Scientist: The target is the PTS EIIA type-1 domain-containing protein from Companilactobacillus: MIKLFKSSKKIAIKAPVSGKIIPLESVSDEVFAQKMMGDGIAIIPNDGQIVSPVDGTIGMIADTKHALGITTKNGLEVILHLGIDTVELNGSPFKMEVTNGAIVKAGQPIASMDIEQIQEAKKDPVVMTLFTNSSEKIKEFNPKSGNTNISEDVADIILN

The starting nanobody, numbered sequentially, is: QVQLVESGGGLVQAGGSLRLSCAASGSTSSIRVMGWYRQAPGKERELVAAIDVDIGVTYYADSVKGRFTISRDNAKNTVYLQMNSLKPEDTAVYYCAARISDSRKLYWGQGTQVTVSS

Folding the sequences together gives this model.
Amino acid sequence: MIKLFKSSKKIAIKAPVSGKIIPLESVSDEVFAQKMMGDGIAIIPNDGQIVSPVDGTIGMIADTKHALGITTKNGLEVILHLGIDTVELNGSPFKMEVTNGAIVKAGQPIASMDIEQIQEAKKDPVVMTLFTNSSEKIKEFNPKSGNTNISEDVADIILN
Amino acid sequence: QVQLVESGGGLVQAGGSLRLSCAASGSTSSIRVMGWYRQAPGKERELVAAIDVDIGVTYYADSVKGRFTISRDNAKNTVYLQMNSLKPEDTAVYYCAARISDSRKLYWGQGTQVTVSS
């Protein structure tokens, strides 16, 4: 079996934010912890700069800017969700650096979030990278744990 | 506080279709996710489908993918489950569930019986 044939379906996931990687199951919100929105990884942020975790196309930016959708070339659908219940802050903590239809590279700046504002509102600033079609598209998902810098590799995905 | 009322269950032959509805009332502006679970006799309650109310993203269990469609009426705080190509193993009580902002837990309806005969 040749190397090119074996590697055609692998995606490295980069840290969208600097912080501490925790298992998605450790997030206190049952929707995310029970993977109702797909498998994924969670990072407790220590800085508000946000980059794309994958190469892809921006397909959705929430009206309140608390979430972005990115579709990879291979059809993996990724939601970058900025905090829990942060939709209620009406976009105040978030600034977008991209628009719908933008082509992005992994590690490219795409947004910023004001962690202090989120915490002052008594909301959890955890950043989640969710694969909403994971049950269809993902054969293996291998997340890391512990501290990470922005743009470091934090997970590998092997597609079906 | 939210109240969820399911309707649309019933008896159907294998290969048939049903459409379930879940109407939400009360503090509905706080709802962040709505979905459907089901529980067959002697089994644990399992997630069937969910929709994020704010961004419209949907999720389906593998067992129903391609056959069931979750949708939401933007104006009526109502979520639907269109169930096509029904199989005897889809027989269960179907529960509507909602996740409310700041609660971190799911709220449940009373359930509606779906019975698929072979």

Colleague: Every structure and outcome here comes from a model's prediction, not from an experiment.

Scientist: Would S101→K, R104→P and K105→R, in the binder's CDR3, be worth keeping?

Colleague: Yes, predicted binding improves, making this mutant the current lead. K101 packs against target E88, where serine made a hydrogen bond. Position 104 trades a salt bridge to target D85 for a backbone hydrogen bond with E30, which R105 also leans on. Binder R32 now pairs with D85. Proline may steady the loop, but the mutations share the credit.

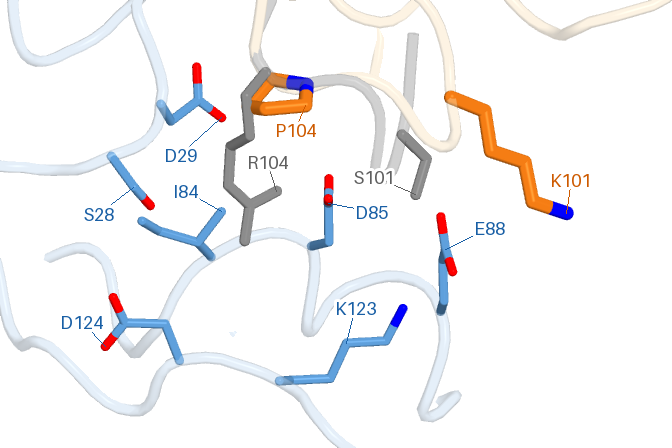
R104→P and S101→K near target D29, D85 and E88, with old side chains gray, new ones orange and target residues blue. These views use one predicted model apiece and draw its polar contacts as dashes; only those that persist from model to model count as bonds in the text.

Scientist: Is R99→K, also in CDR3, enhancing, neutral or detrimental?

Colleague: Strongly detrimental, as modelled. Arginine forms salt bridges with target D29 and D85; lysine keeps D29 but loses D85, and binder Y37 leaves target M36. In this setting, lysine's smaller charged group apparently cannot serve both acids.

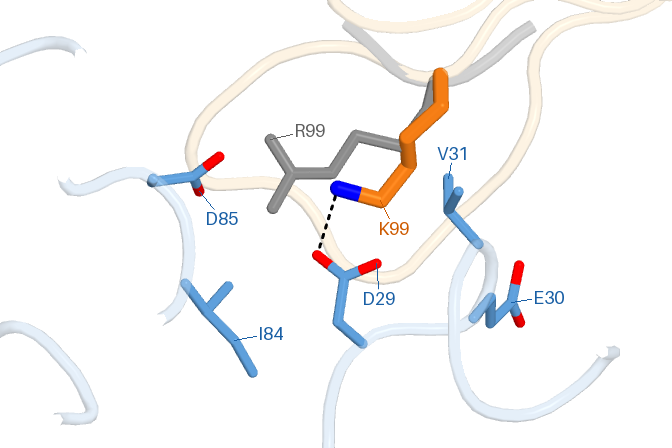
R99→K beside target D29, V31 and D85.

Scientist: With R99→K plus S30→R and R32→N in CDR1, is binding tightened or loosened?

Colleague: Tightened, by the look of the prediction, and this becomes the current lead. R30 gains a salt bridge to target E88, which serine never steadily reached. N32 hydrogen-bonds to target D85 in place of arginine's salt bridge, and K99 now pairs with both D29 and D85. Removing R32 may leave room for lysine at that acid.

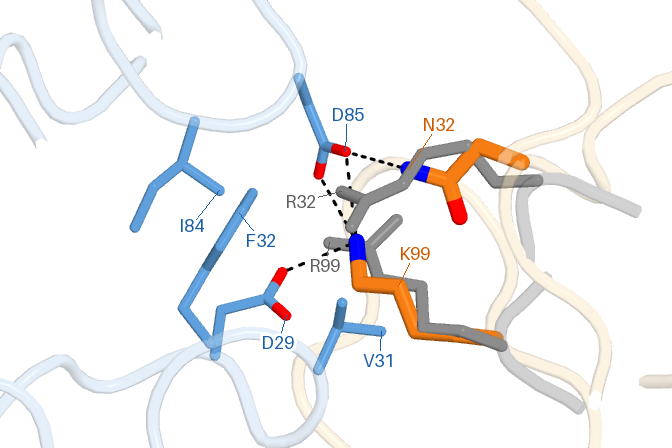
R99→K and R32→N near target D29, V31 and D85.

Scientist: Give me a call on V57→K and Y59→L in CDR2: keep, cut or indifferent?

Colleague: Cut; predicted binding worsens sharply. K57 gains a salt bridge to target E77 but abandons I79, while L59 loses tyrosine's contact with target M36 and G38. A new charge pair probably cannot repay the lost hydrophobic packing.

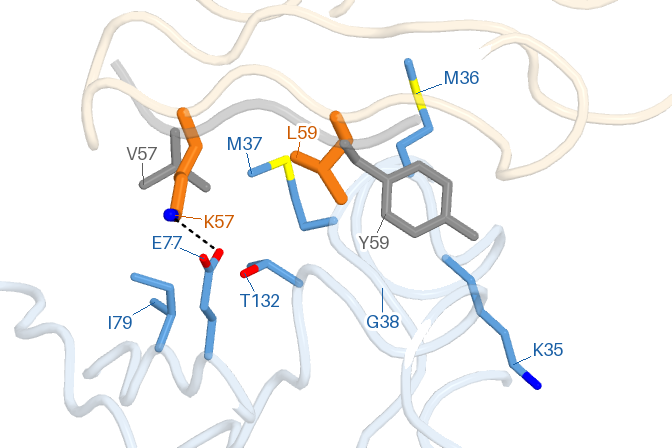
Y59→L and V57→K near target M36, M37, E77 and I79.

Scientist: Will M34→V in CDR1 let the binder engage the target more strongly?

Colleague: Yes, more strongly in the model, so it joins the current lead. The contacts don't explain why: methionine has no steady partner, valine only grazes target M36, and binder N32 loses its hydrogen bond to target D85. Position 34 usually faces a nanobody's core, so the effect may be indirect.

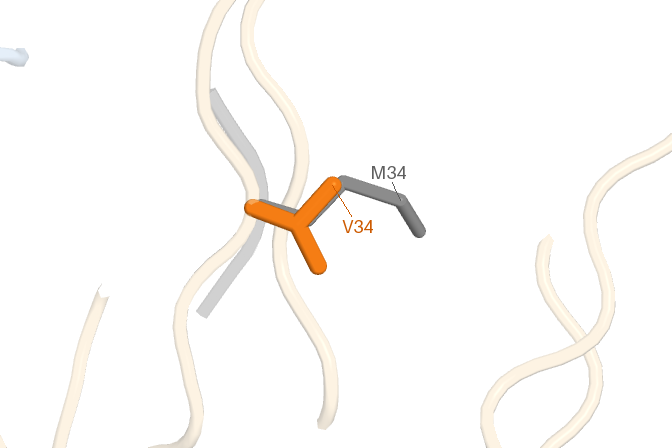
M34→V, with no target residue close enough to draw.

Scientist: Do N32→S and G35→T in CDR1, with D52→N in CDR2, make a better or worse binder?

Colleague: A much worse one, computationally, with no reliable placement on the target. The original residues only brush target D85, M36 and M37, respectively. Threonine might crowd the space glycine leaves, but that is a guess.

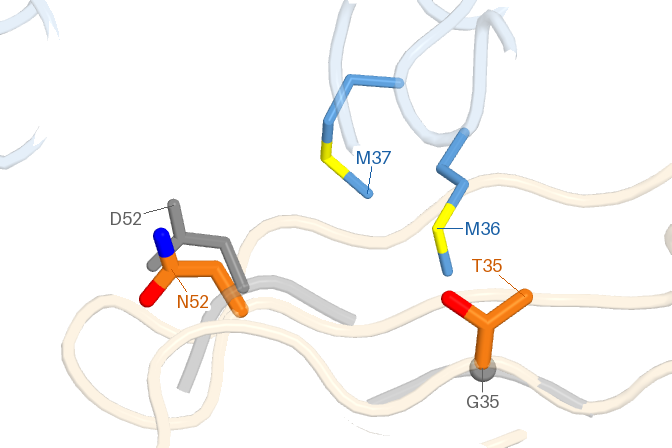
D52→N and G35→T, overlaid on the earlier design's pose, near target M36 and M37.

Scientist: Would V33→A, D52→E and D102→A, one in each CDR, be worth adopting?

Colleague: No, predicted binding declines steeply, and the model finds no convincing pose. Alanine would offer target V31 less packing than V33 does and forfeit D102's salt bridge to target K123. E52 also lengthens an acid near target M37. Any of these could be responsible.

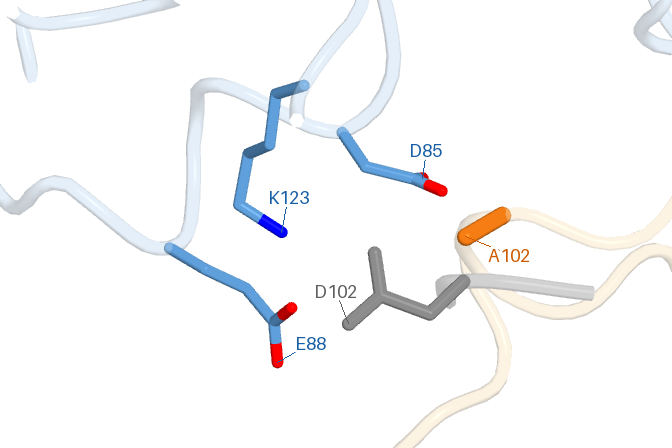
D102→A, overlaid on the earlier design's pose, near target D85, E88 and K123.

Scientist: How would you classify V33→L, V57→Y and P104→L, again across the CDRs?

Colleague: As highly detrimental in the prediction, which cannot settle on a complex. In the current lead, V33 rests on target V31, V57 on I79 and T132, and P104's backbone bonds to E30. Larger side chains may overfill these sites.

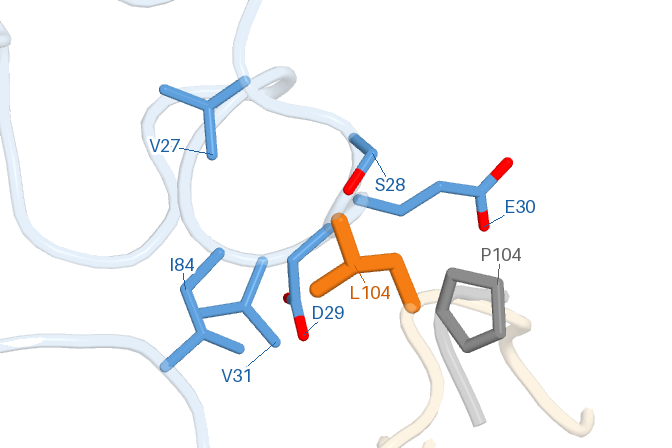
P104→L, overlaid on the earlier design's pose, near target D29, E30 and V31.

Scientist: Do D54→F and Y59→W in CDR2, with P104→M in CDR3, tighten or loosen binding?

Colleague: They loosen it greatly, judging by the model, and the docking is again uncertain. D54 lies against target V87, and Y59 covers target M36, M37 and G38. Bulkier replacements may not fit, or losing proline may relax CDR3; this mutant cannot separate those possibilities.

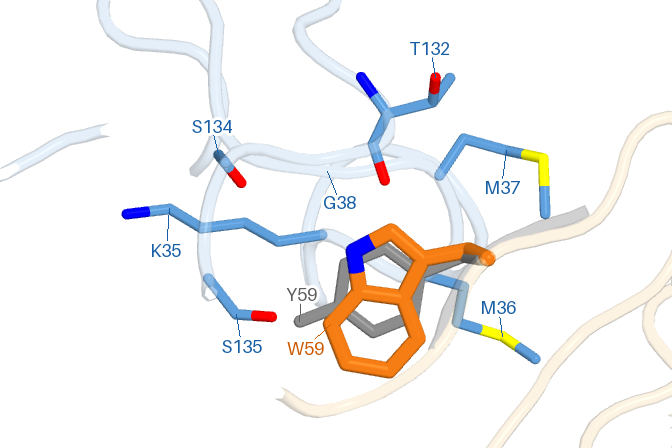
Y59→W, overlaid on the earlier design's pose, near target M36, M37 and G38.

Scientist: Keep or cut Y59→M in CDR2 with R105→S in CDR3?

Colleague: Cut; computed binding worsens. Methionine retains target M36 and M37 but misses G38, and binder A50 slips off M36. Position 105 barely reaches target E30 either way. A flat ring seems to cover this patch better than a flexible chain.

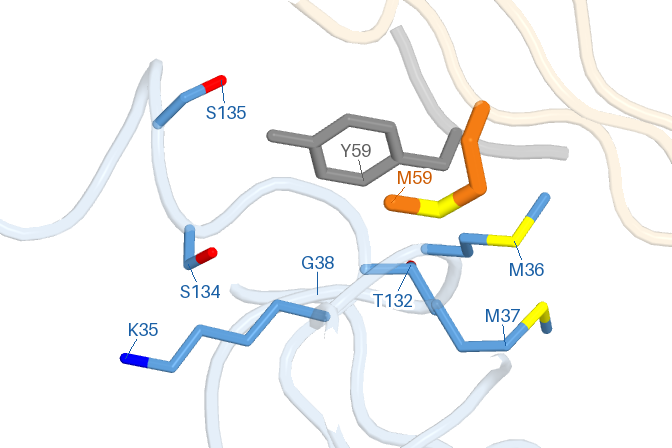
Y59→M beside target M36, M37 and G38.

Scientist: Will R30→V in CDR1 strengthen engagement?

Colleague: No, it is predicted to be far weaker. Arginine's salt bridge to target E88 disappears, and valine finds no lasting contact. Binder K101 takes up E88 but loses its packing on target D85 and V87. As the only mutation, this argues for a long, positive side chain here.

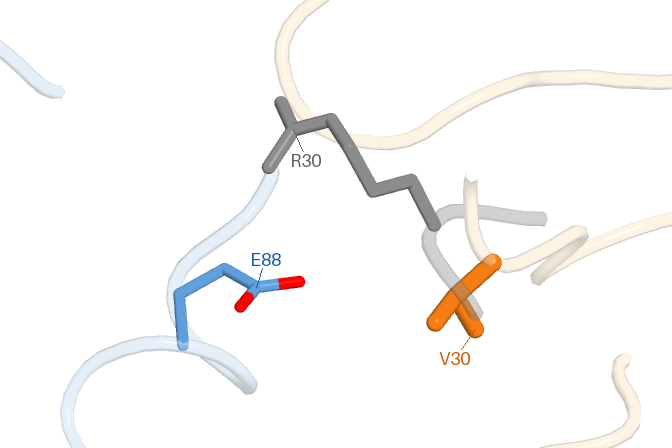
R30→V near target E88.

Scientist: Better binder or worse with D102→G and S103→N in CDR3?

Colleague: Better, in the prediction, and it becomes the current lead. Glycine keeps the backbone hydrogen bond to target D85 while removing a negative charge close to D85 and E88. That relief plausibly outweighs the lost salt bridge to target K123. N103, like serine, only skims target D29 and D85, though it may contribute.

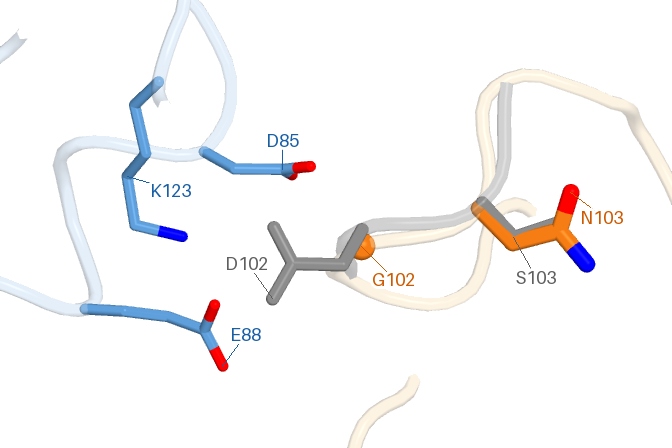
D102→G and S103→N near target D85, E88 and K123.

Scientist: Is D52→G in CDR2 worth keeping?

Colleague: No, modelled binding declines. Aspartate has only a faint contact with target M37, and glycine has no steady one. Binder Y59 also loses M37, although I55 picks it up. Perhaps aspartate helps hold the loop's shape.

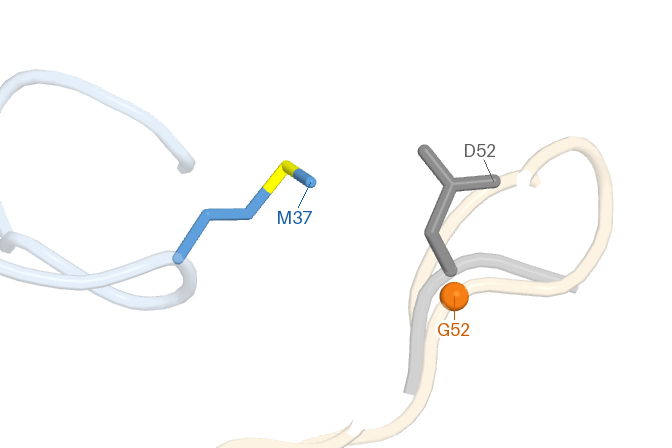
D52→G near target M37.

Scientist: Enhancing or detrimental: R30→N, Y59→R and R105→P, one per CDR?

Colleague: Detrimental, the model says. R59 hydrogen-bonds to the target backbone at K35, M36 and T132, but gives up packing on M36. N30 loses the salt bridge to target E88, and position 105 stays marginal. The new bonds apparently don't cover the losses.

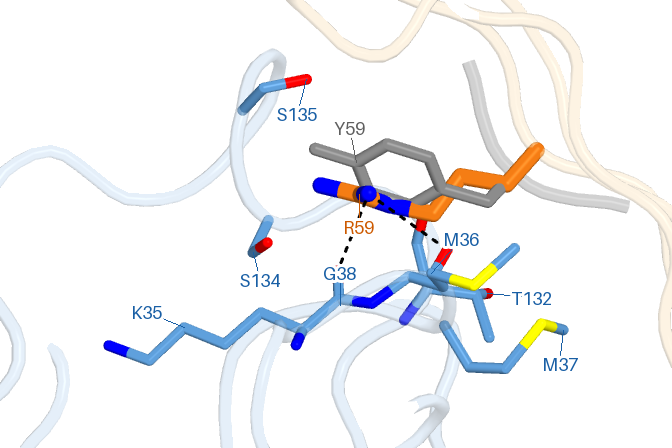
Y59→R near target K35, M36, M37 and T132.

Scientist: Tighter or looser with I51→L in CDR2, plus G102→E and N103→H in CDR3?

Colleague: Looser, as computed. E102 restores the salt bridge to target K123 but puts negative charge beside target E88 again. L51 remains peripheral, and H103 makes no steady contact. Repulsion is a likely cause, consistent with the gain when D102 was replaced.

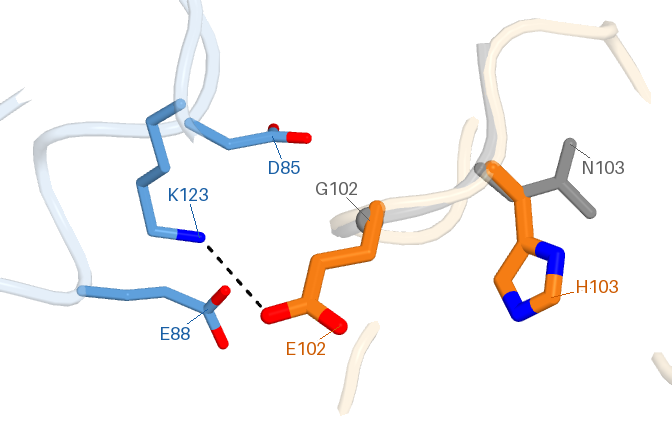
G102→E and N103→H near target D85, E88 and K123.

Scientist: Your call on I100→V, K101→Y and P104→N in CDR3?

Colleague: Cut; expected binding drops. Position 100 has no regular partner either way. Y101 adds packing on target D85, and N104 adds a hydrogen bond to target S28 while keeping the backbone bond to E30. However, binder R30 loses its salt bridge to target E88, and this acidic patch may also miss lysine's charge.

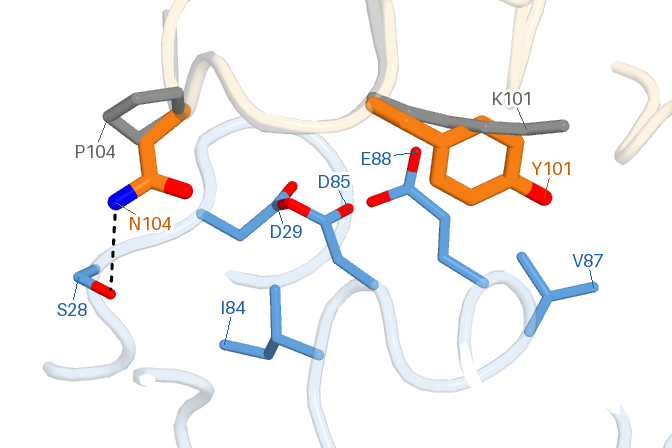
P104→N and K101→Y near target S28, D85, V87 and E88.

Scientist: Will K99→R, I100→T and K101→Y in CDR3 engage the target more strongly?

Colleague: No, far less strongly in the prediction. R99 retains the salt bridges to target D29 and D85, Y101 still lies on target V87 and E88, and T100 makes no steady contact, so these sites explain little. Elsewhere, binder A50 and Y59 both lose target M36, which may matter.

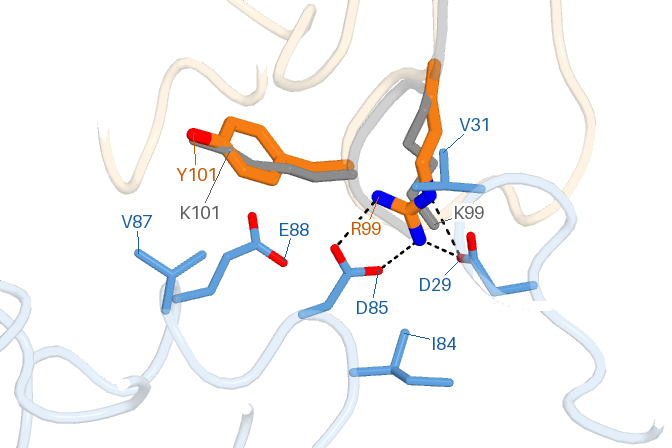
K99→R and K101→Y near target D29, D85, V87 and E88.

Scientist: Which design comes out best overall?

Colleague: The current lead, with a confident modelled interface and far better predicted binding than the start. It carries S30→R, R32→N, M34→V, R99→K, S101→K, D102→G, S103→N, R104→P and K105→R: QVQLVESGGGLVQAGGSLRLSCAASGSTSRINVVGWYRQAPGKERELVAAIDVDIGVTYYADSVKGRFTISRDNAKNTVYLQMNSLKPEDTAVYYCAAKIKGNPRLYWGQGTQVTVSS

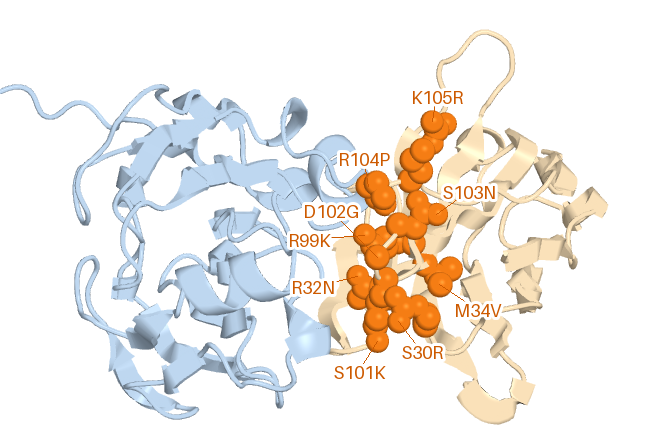
The final complex, with the target pale blue, the binder pale orange and changed side chains as orange spheres.

Scientist: So what does this target want from a binder?

Colleague: The predictions favor positive charge facing its acids: binder R30 at target E88, K101 against V87 and E88, and K99 between D29 and D85, though that lysine fares well only with the accompanying CDR1 mutations. They favor G102 and P104, whose backbones bond to target D85 and E30.

They also favor snug packing: binder Y37, L47, A50 and Y59 around target M36, V33 on V31, and V57 on I79 and T132. Binder V34 and D52 seem to help indirectly.

Avoid acids at binder position 102, removing R30's charge, and trading packing around target M36 for polar contacts. Replacing Y59 or enlarging the valines at 33 and 57 also looks risky, although those mutations appear only in combinations.